Q: How does a small helical protein grip a surface that mixes greasy side chains with exposed backbone, whose polar groups need new partners once water is displaced? The case here is a ParB/RepB/Spo0J family partition protein from Desulfobacula sp. and an 85-residue minibinder.

The target sequence, possibly one domain of the protein: MPITDHKNYPFSFYMIDIKKIDPSPYQHRKYFDENSLKELGASILLDGLIEPIVVRPQKKDRFQLIAGERRLRAIKDYTDMTIIQAKIAEVDDLQA

The starting binder: PPRPSKENREIAKALLEEVIEADVNKAAARVLFNTAANHLGAEGRKEELRSLLKKYGDKLSLEEIKELARKMLEEVEEEEAEEAQ

In silico complex, binder last:
């Protein structure tokens, strides 16, 4: 169930289905060190997120990643998480 | 800081309510719980709850994790009530 539709969250954060987040077009890295990502995923599970990822809205129901590529990748690859806390940026591009 | 801001407390309560009420899996519940604790600067009873999840999260059921979130939310709400006096 999409999190963004059924509750007014305080301040500038939202709970977003991870499958609805598209990669950043400005991130060119194709590979990350797997051991580092595994450690980051484990750390996120144990300690939670310190900084939320940042996304921008795209088509209905989808978001584009602006910041947090390593965190999102660690979550996708090394945890079973289905939703994530994110901040929404409303700029057209990364100029904000 | 021993006391969270009003904003951080409201964010933490929203995260805990999501753990309790939403259709989340165990991994999401753990991360949302721990993220809420980060906003609260967990000490005392709240730190005890965080430590239980850290030590036993792999062995706890989703419903047990939701119960920890209910207890954490109760602690936050009790602190708010005391501060309002």
């Amino acid at each position: 169930m999409p999190i963004t539709d059924h509750k007014n969250y305080p301040f500038s954060f939202y709970m977003i289905d991870i499958k609805k987040i598209d990669p950043s077009p400005y991130q060119h890295r194709k590979y990350f060190d797997e051991n580092s990502l595994k450690e980051l995923g484990a750390s996120i599970l144990l300690d939670g997120l310190i900084e939320p990822i940042v996304v921008r809205p795209q088509k209905k129901d989808r978001f584009q990643l602006i910041a947090g590529e390593r965190r999102l990748r660690a979550i996708k690859d090394y945890t079973d998480m289905t939703i994530i806390q994110a901040k929404i940026a409303e700029v057209d591009d990364l100029q904000a | 800081p021993p006391r969270p801001s009003k904003e951080n407390r409201e964010i933490a309560k929203a995260l805990l309510e999501e753990v309790i009420e939403a259709d989340v899996n165990k991994a999401a519940a753990r991360v949302l719980f721990n993220t809420a604790a980060n906003h609260l600067g967990a000490e005392g009873r709240k730190e005890e709850l965080r430590s239980l999840l850290k030590k036993y999260g792999d062995k706890l059921s989703l419903e047990e994790i939701k119960e920890l979130a209910r207890k954490m939310l109760e602690e936050v709400e009790e602190e708010e009530a005391e501060e309002a006096q």

A: The binder has to match both chemistries. At the outset, its helix 1 lies against the target's Tyr9, Pro10, Phe11, Phe13 and Met15, while helix 2 runs along the target's Ile44 to Leu49 and reaches Asp80 and Met81. All structures and binding outcomes here are computer predictions, not measurements. Each mutant is made from, and compared with, the best design so far, the incumbent.

Q: Binder Ile11, in helix 1, rests against the target's Phe11 and Phe13. What does Ile11Val do to predicted affinity?

A: It holds about steady. Valine keeps Phe13 and loses Phe11, which suggests that the extra reach of isoleucine adds little. Ile11 stays.

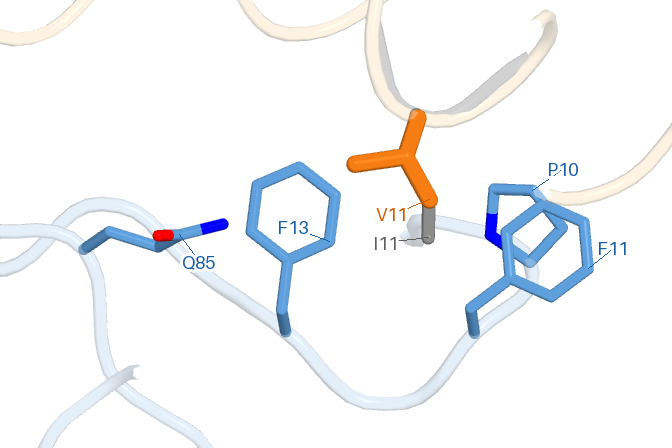
Ile11Val near target Phe11 and Phe13, with the old side chain gray, the new one orange and target residues blue. Throughout, dashed lines are the polar contacts of just the one model drawn; the text follows the consensus of the predictions, so the two can differ.

Q: Binder Glu10, in helix 1, leans on target Pro10, and Arg30, in helix 2, grazes target Leu45 and Leu46. True or false: with Glu10Tyr/Arg30Phe, the binder is predicted to bind less well than the incumbent.

A: True, and the pair is dropped. The mutant has no reliably modelled placement on the target, so contacts cannot explain the loss, and neither substitution can be singled out.

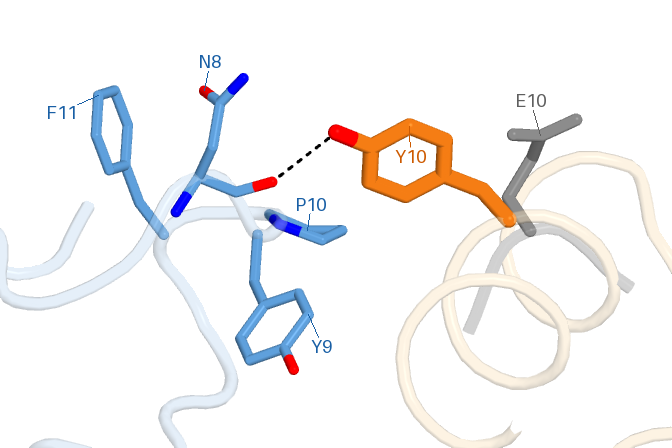
Glu10Tyr near target Tyr9, Pro10 and Phe11.

Q: Binder Glu17, in helix 1, has no lasting contact with the target. Would you expect Glu17Met to loosen the hold?

A: No, the predicted hold is about the same. Methionine finds no stable partner either, so the position probably lies outside the working interface. Glu17 remains.

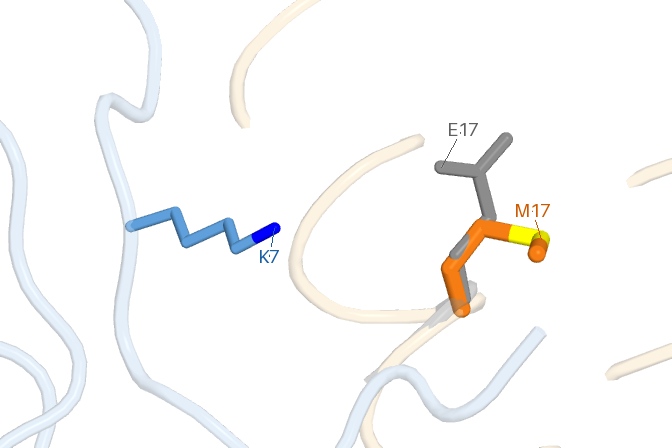
Glu17Met near target Lys7.

Q: Binder Ala28, in helix 2, only brushes the target's Met81, Thr82 and Ile83. Describe the change in predicted affinity from Ala28Asp.

A: It rises sharply, and this mutant becomes the incumbent. Aspartate nestles against those residues, hydrogen bonding to the backbone of Thr82 and Ile83 and to the Thr82 side chain. Where this target loop enters a strand, a short carboxylate can probably satisfy donors that a methyl group cannot. Binder Leu15 loses contact with target Met15 along the way.

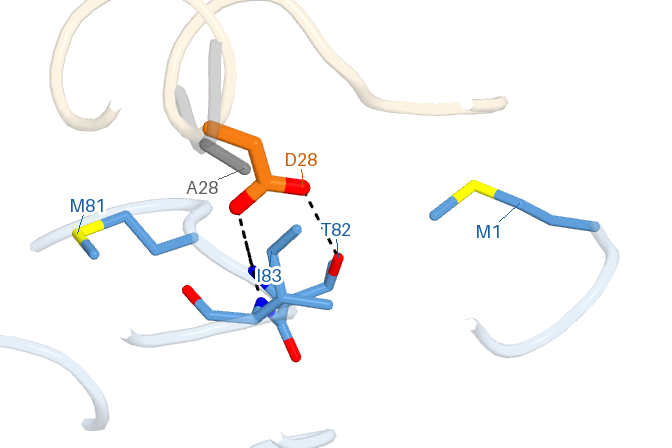
Ala28Asp near target Met81, Thr82 and Ile83.

Q: Binder Glu18, in helix 1, hydrogen bonds to target Tyr9. True or false: Glu18Ile weakens predicted binding.

A: False; it is predicted to bind better, and the substitution is kept. Isoleucine gives up the hydrogen bond for nonpolar contact with the target's Ile3, Tyr9 and Met15, while binder Leu15 settles against target Phe13. Covering this greasy patch is likely worth more than a polar bond that water could also supply.

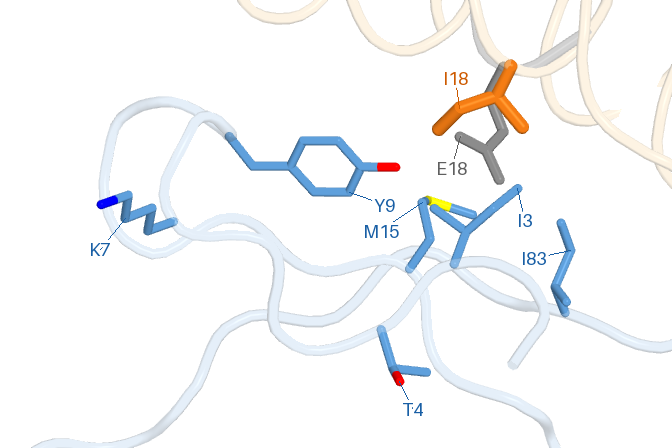
Glu18Ile near target Ile3, Tyr9 and Met15.

Q: Binder Ala22, in a loop, is just within reach of target Ile3, and Arg30 still skims target Leu45 and Leu46. Should Ala22Gly/Arg30Gln loosen the hold?

A: No, it tightens the predicted hold, and both substitutions carry forward. Gly22 has no persistent target contact, while Gln30 lies against Leu45 and hydrogen bonds to its backbone. In binder helix 3, Arg50 takes over from Lys54 in a salt bridge with target Asp47, and Lys46 meets that aspartate and bonds to its backbone. Binder Ile18 slips off target Tyr9. Glutamine may fit better, or glycine may relax the loop; the credit cannot be divided.

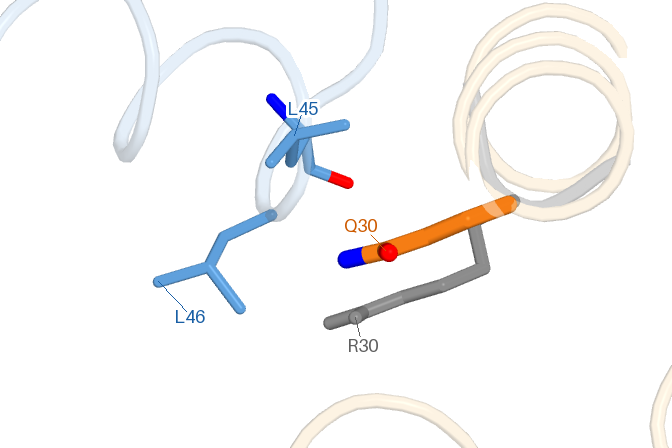
Arg30Gln near target Leu45 and Leu46.

Q: Binder Leu15, in helix 1, now sits against target Phe13. How does predicted affinity respond to Leu15Tyr?

A: It falls, so Leu15 stays. Tyrosine trades Phe13 for the target's Met15 and Gln85, hydrogen bonding to the latter. Farther off, binder Gln30 leaves target Leu45 and binder Lys46 loses its backbone bond, although Lys54 regains its salt bridge. The larger ring may shift the whole binder, so a new hydrogen bond need not be a net gain.

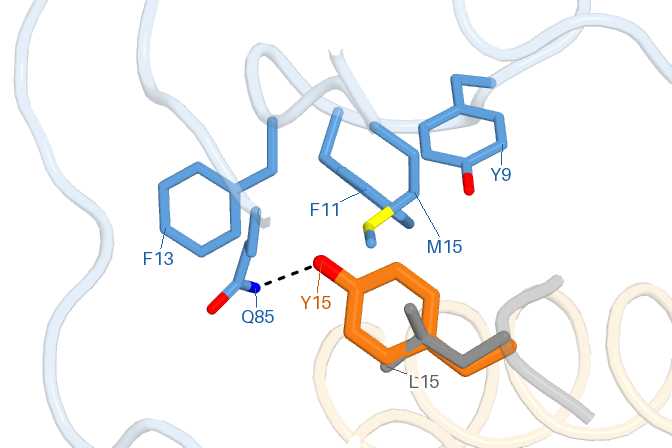
Leu15Tyr near target Phe13, Met15 and Gln85.

Q: Binder Ala27, in helix 2, is tucked against target Asp80 and Met81. True or false: Ala27Lys is predicted to bind less well than the incumbent.

A: True, and by a wide margin, so it is discarded. Lysine touches target Leu45 and Asp80 but forms no salt bridge and loses Met81. Binder Gln30 also comes away from Leu45. A long, charged side chain probably cannot fit where alanine lets the helix approach closely.

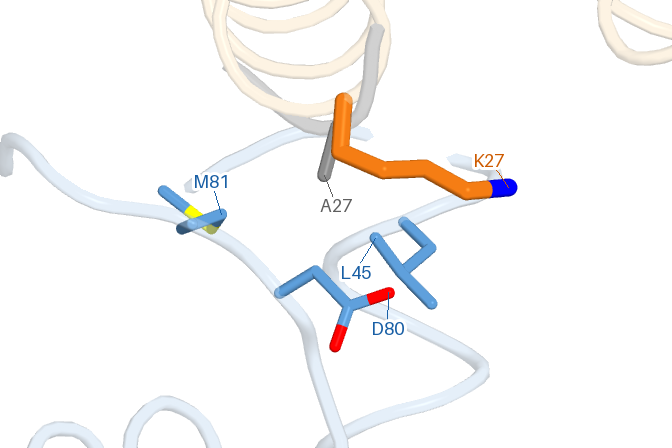
Ala27Lys near target Leu45, Asp80 and Met81.

Q: Binder Asp28 hydrogen bonds to target Thr82 and Ile83 and touches Met81, while binder Arg50 pairs with target Asp47. Would you expect Asp28Ser/Arg50Tyr to loosen the hold?

A: Yes, the predicted hold loosens greatly, and the incumbent stands. Serine keeps the bonds to Thr82 but loses Ile83 and Met81. Tyrosine hardly reaches Asp47, and binder Lys46 lets go of it too, though Lys54 returns. Weakening both polar sites is a plausible cause, but the share of each is unknown.

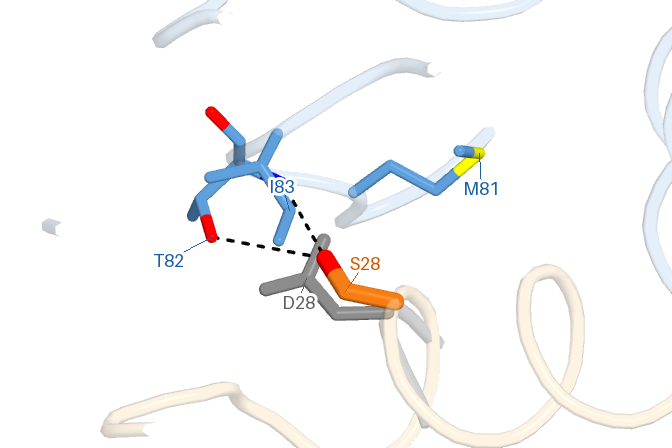
Asp28Ser near target Met81, Thr82 and Ile83.

Q: Binder His39, in helix 2, makes glancing contact with target Gln85. What happens to predicted affinity with His39Leu?

A: It falls, and His39 is retained. Leucine has no consistent target partner, and binder Gln30 and Lys46 lose their bonds to the target backbone. The faint original contact does not readily explain this result.

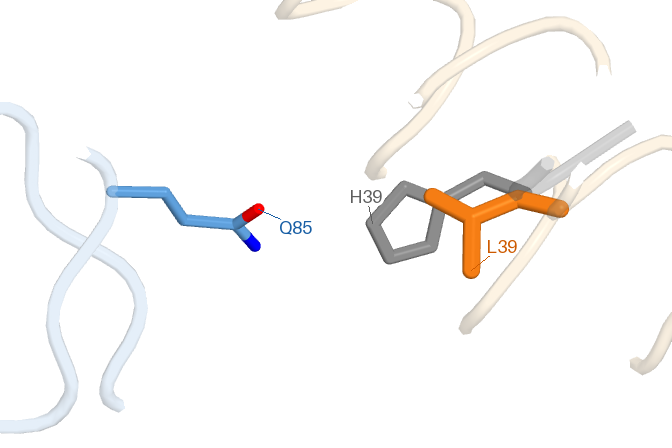
His39Leu near target Gln85.

Q: Binder Leu32, in helix 2, rests on target Met15. True or false: Leu32Asp lowers predicted affinity.

A: False; it is predicted to bind about as well. Aspartate only grazes the target's Met15 and Ile83, but binder Leu15 picks up contact with Met15, perhaps compensating. With no clear gain, Leu32 stays.

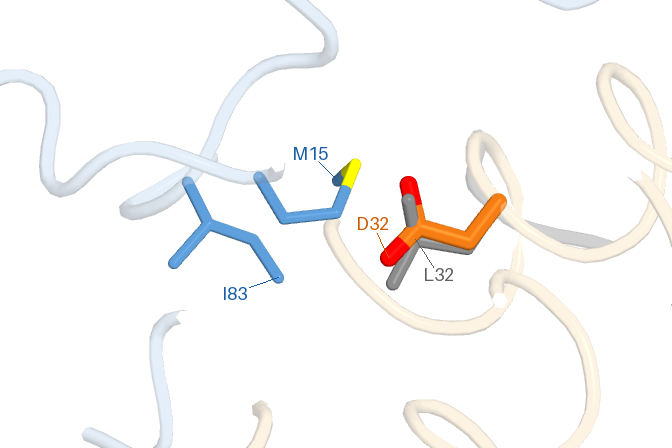
Leu32Asp near target Met15 and Ile83.

Q: Binder Gln30 touches target Leu45 and bonds to its backbone. Would Gln30Met loosen the hold?

A: No, the modelled hold is essentially unchanged, and Gln30 remains. Methionine keeps the Leu45 contact without the hydrogen bond, while binder Asn38 gains a bond to the backbone of target Leu49. A flexible side chain of similar length seems to be enough.

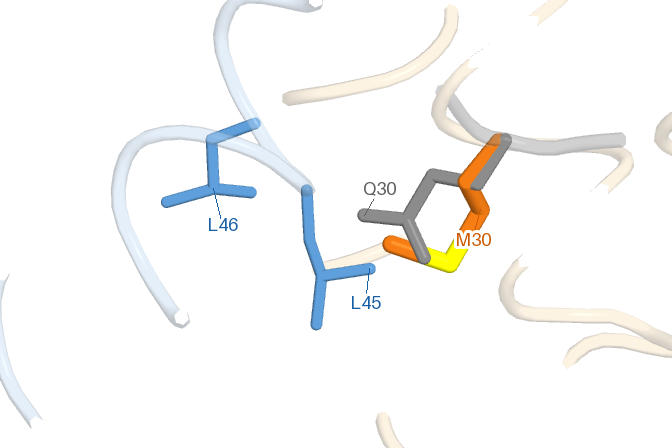
Gln30Met near target Leu45 and Leu46.

Q: Return to binder Leu15, against target Phe13. Describe the change in predicted affinity from Leu15Ile.

A: It drops, and leucine is kept. Isoleucine loses Phe13 and only skims target Met15 and Gln85. Binder Ile18 regains target Tyr9, but the backbone bonds from binder Gln30 and Lys46 disappear. Since tyrosine also loses Phe13, leucine's particular shape appears to matter more than greasiness alone.

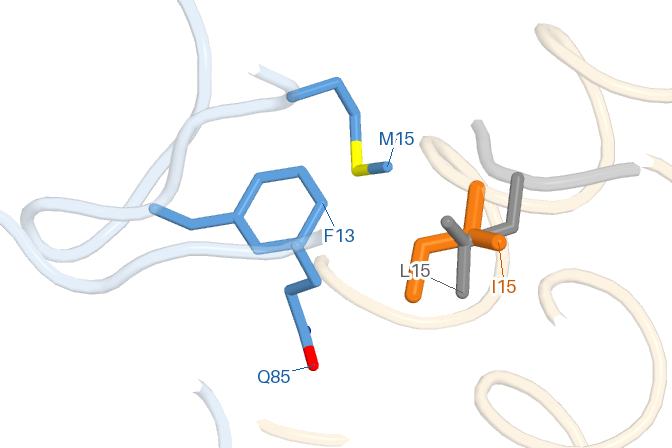
Leu15Ile near target Phe13, Met15 and Gln85.

Q: Take binder Gln30 again, with its contact and backbone bond to target Leu45. True or false: Gln30Phe is predicted to bind less well.

A: True, so it is not adopted. The ring scarcely meets Leu45. At target Asp47, binder Lys46 loses its grip and Arg50 swaps its salt bridge for a backbone bond. Methionine manages without glutamine's hydrogen bond, so the likelier problem is the ring's rigid bulk.

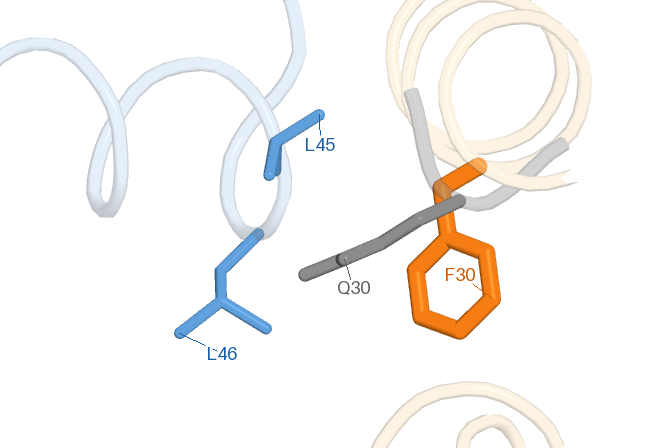
Gln30Phe near target Leu45 and Leu46.

Q: Binder Asn25, in the loop before helix 2, hydrogen bonds to the backbone of target Asp80. Would you expect Asn25Tyr to loosen the hold?

A: Yes, it loosens in the prediction, and Asn25 stays. Tyrosine lies against target Thr82 instead, which apparently does not repay the lost backbone bond.

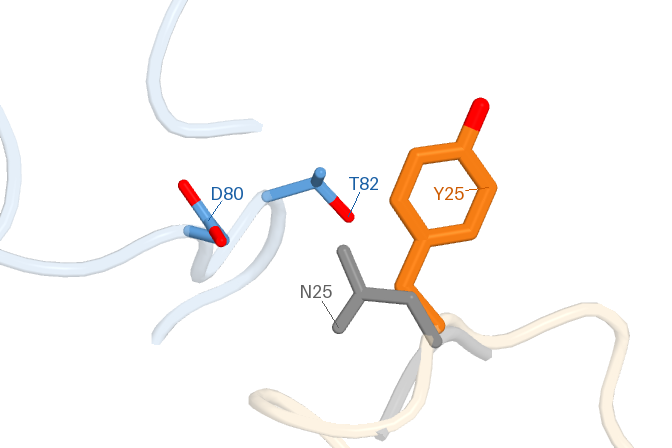
Asn25Tyr near target Asp80 and Thr82.

Q: Binder Gln30 bonds to the backbone of target Leu45, and Asn34, a helical turn along, to that of Leu45 and Leu46. How does Gln30Tyr/Asn34Val change predicted affinity?

A: It falls steeply, and the pair is rejected. Tyrosine touches the target's Leu45 and Leu46, and valine its Asp47 and Gly48, but the backbone bonds from both positions vanish. Binder Lys46 also leaves Asp47. Covering backbone carbonyls without giving them partners is probably costly, though neither substitution is tested alone.

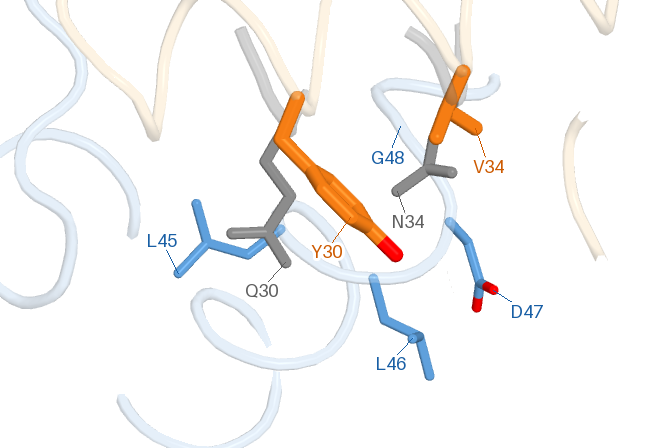
Gln30Tyr/Asn34Val near target Leu45, Leu46, Asp47 and Gly48.

Q: Which design comes out best overall?

A: The one carrying Glu18Ile/Ala22Gly/Ala28Asp/Arg30Gln. It is predicted to bind far better than the start, with a confidently modelled interface.

Its sequence: PPRPSKENREIAKALLEIVIEGDVNKADAQVLFNTAANHLGAEGRKEELRSLLKKYGDKLSLEEIKELARKMLEEVEEEEAEEAQ

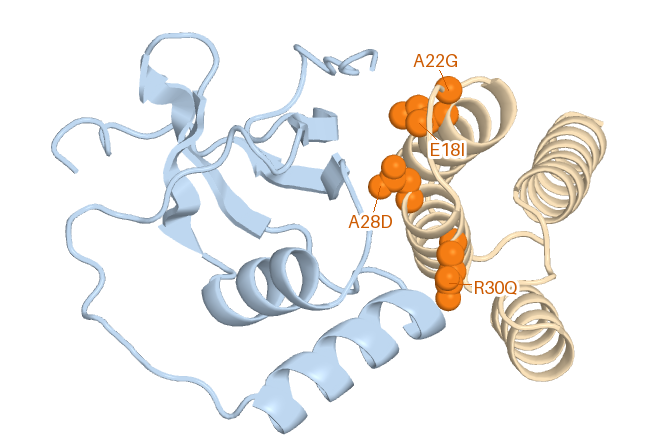
The final complex, with the target pale blue, the binder pale orange and side chains that differ from the start as orange spheres.

Q: What does this target want from a binder?

A: The predictions favor short polar side chains facing its exposed backbone. The clearest case is binder Asp28 at target Thr82 and Ile83, with Asn25 nearby at target Asp80. Binder Asn34, Thr35 and Asn38 follow the target backbone from Leu45 to Leu49, and Lys46 and Arg50 meet target Asp47, though none of these is tested alone.

They also favor well-fitted nonpolar side chains: binder Leu15 on target Phe13, Ile18 on target Met15, and a small Ala27 against target Asp80 and Met81. The unvaried binder Val31 covers the target's Ile44, Leu45 and Met81. Binder position 30 suits flexible glutamine or methionine, while positions 11, 17 and 32 tolerate the substitutions tried.

The predictions argue against lysine at binder position 27, an aromatic ring at 30, tyrosine or isoleucine at 15, leucine at 39, and giving up the asparagines' backbone hydrogen bonds for nonpolar contact.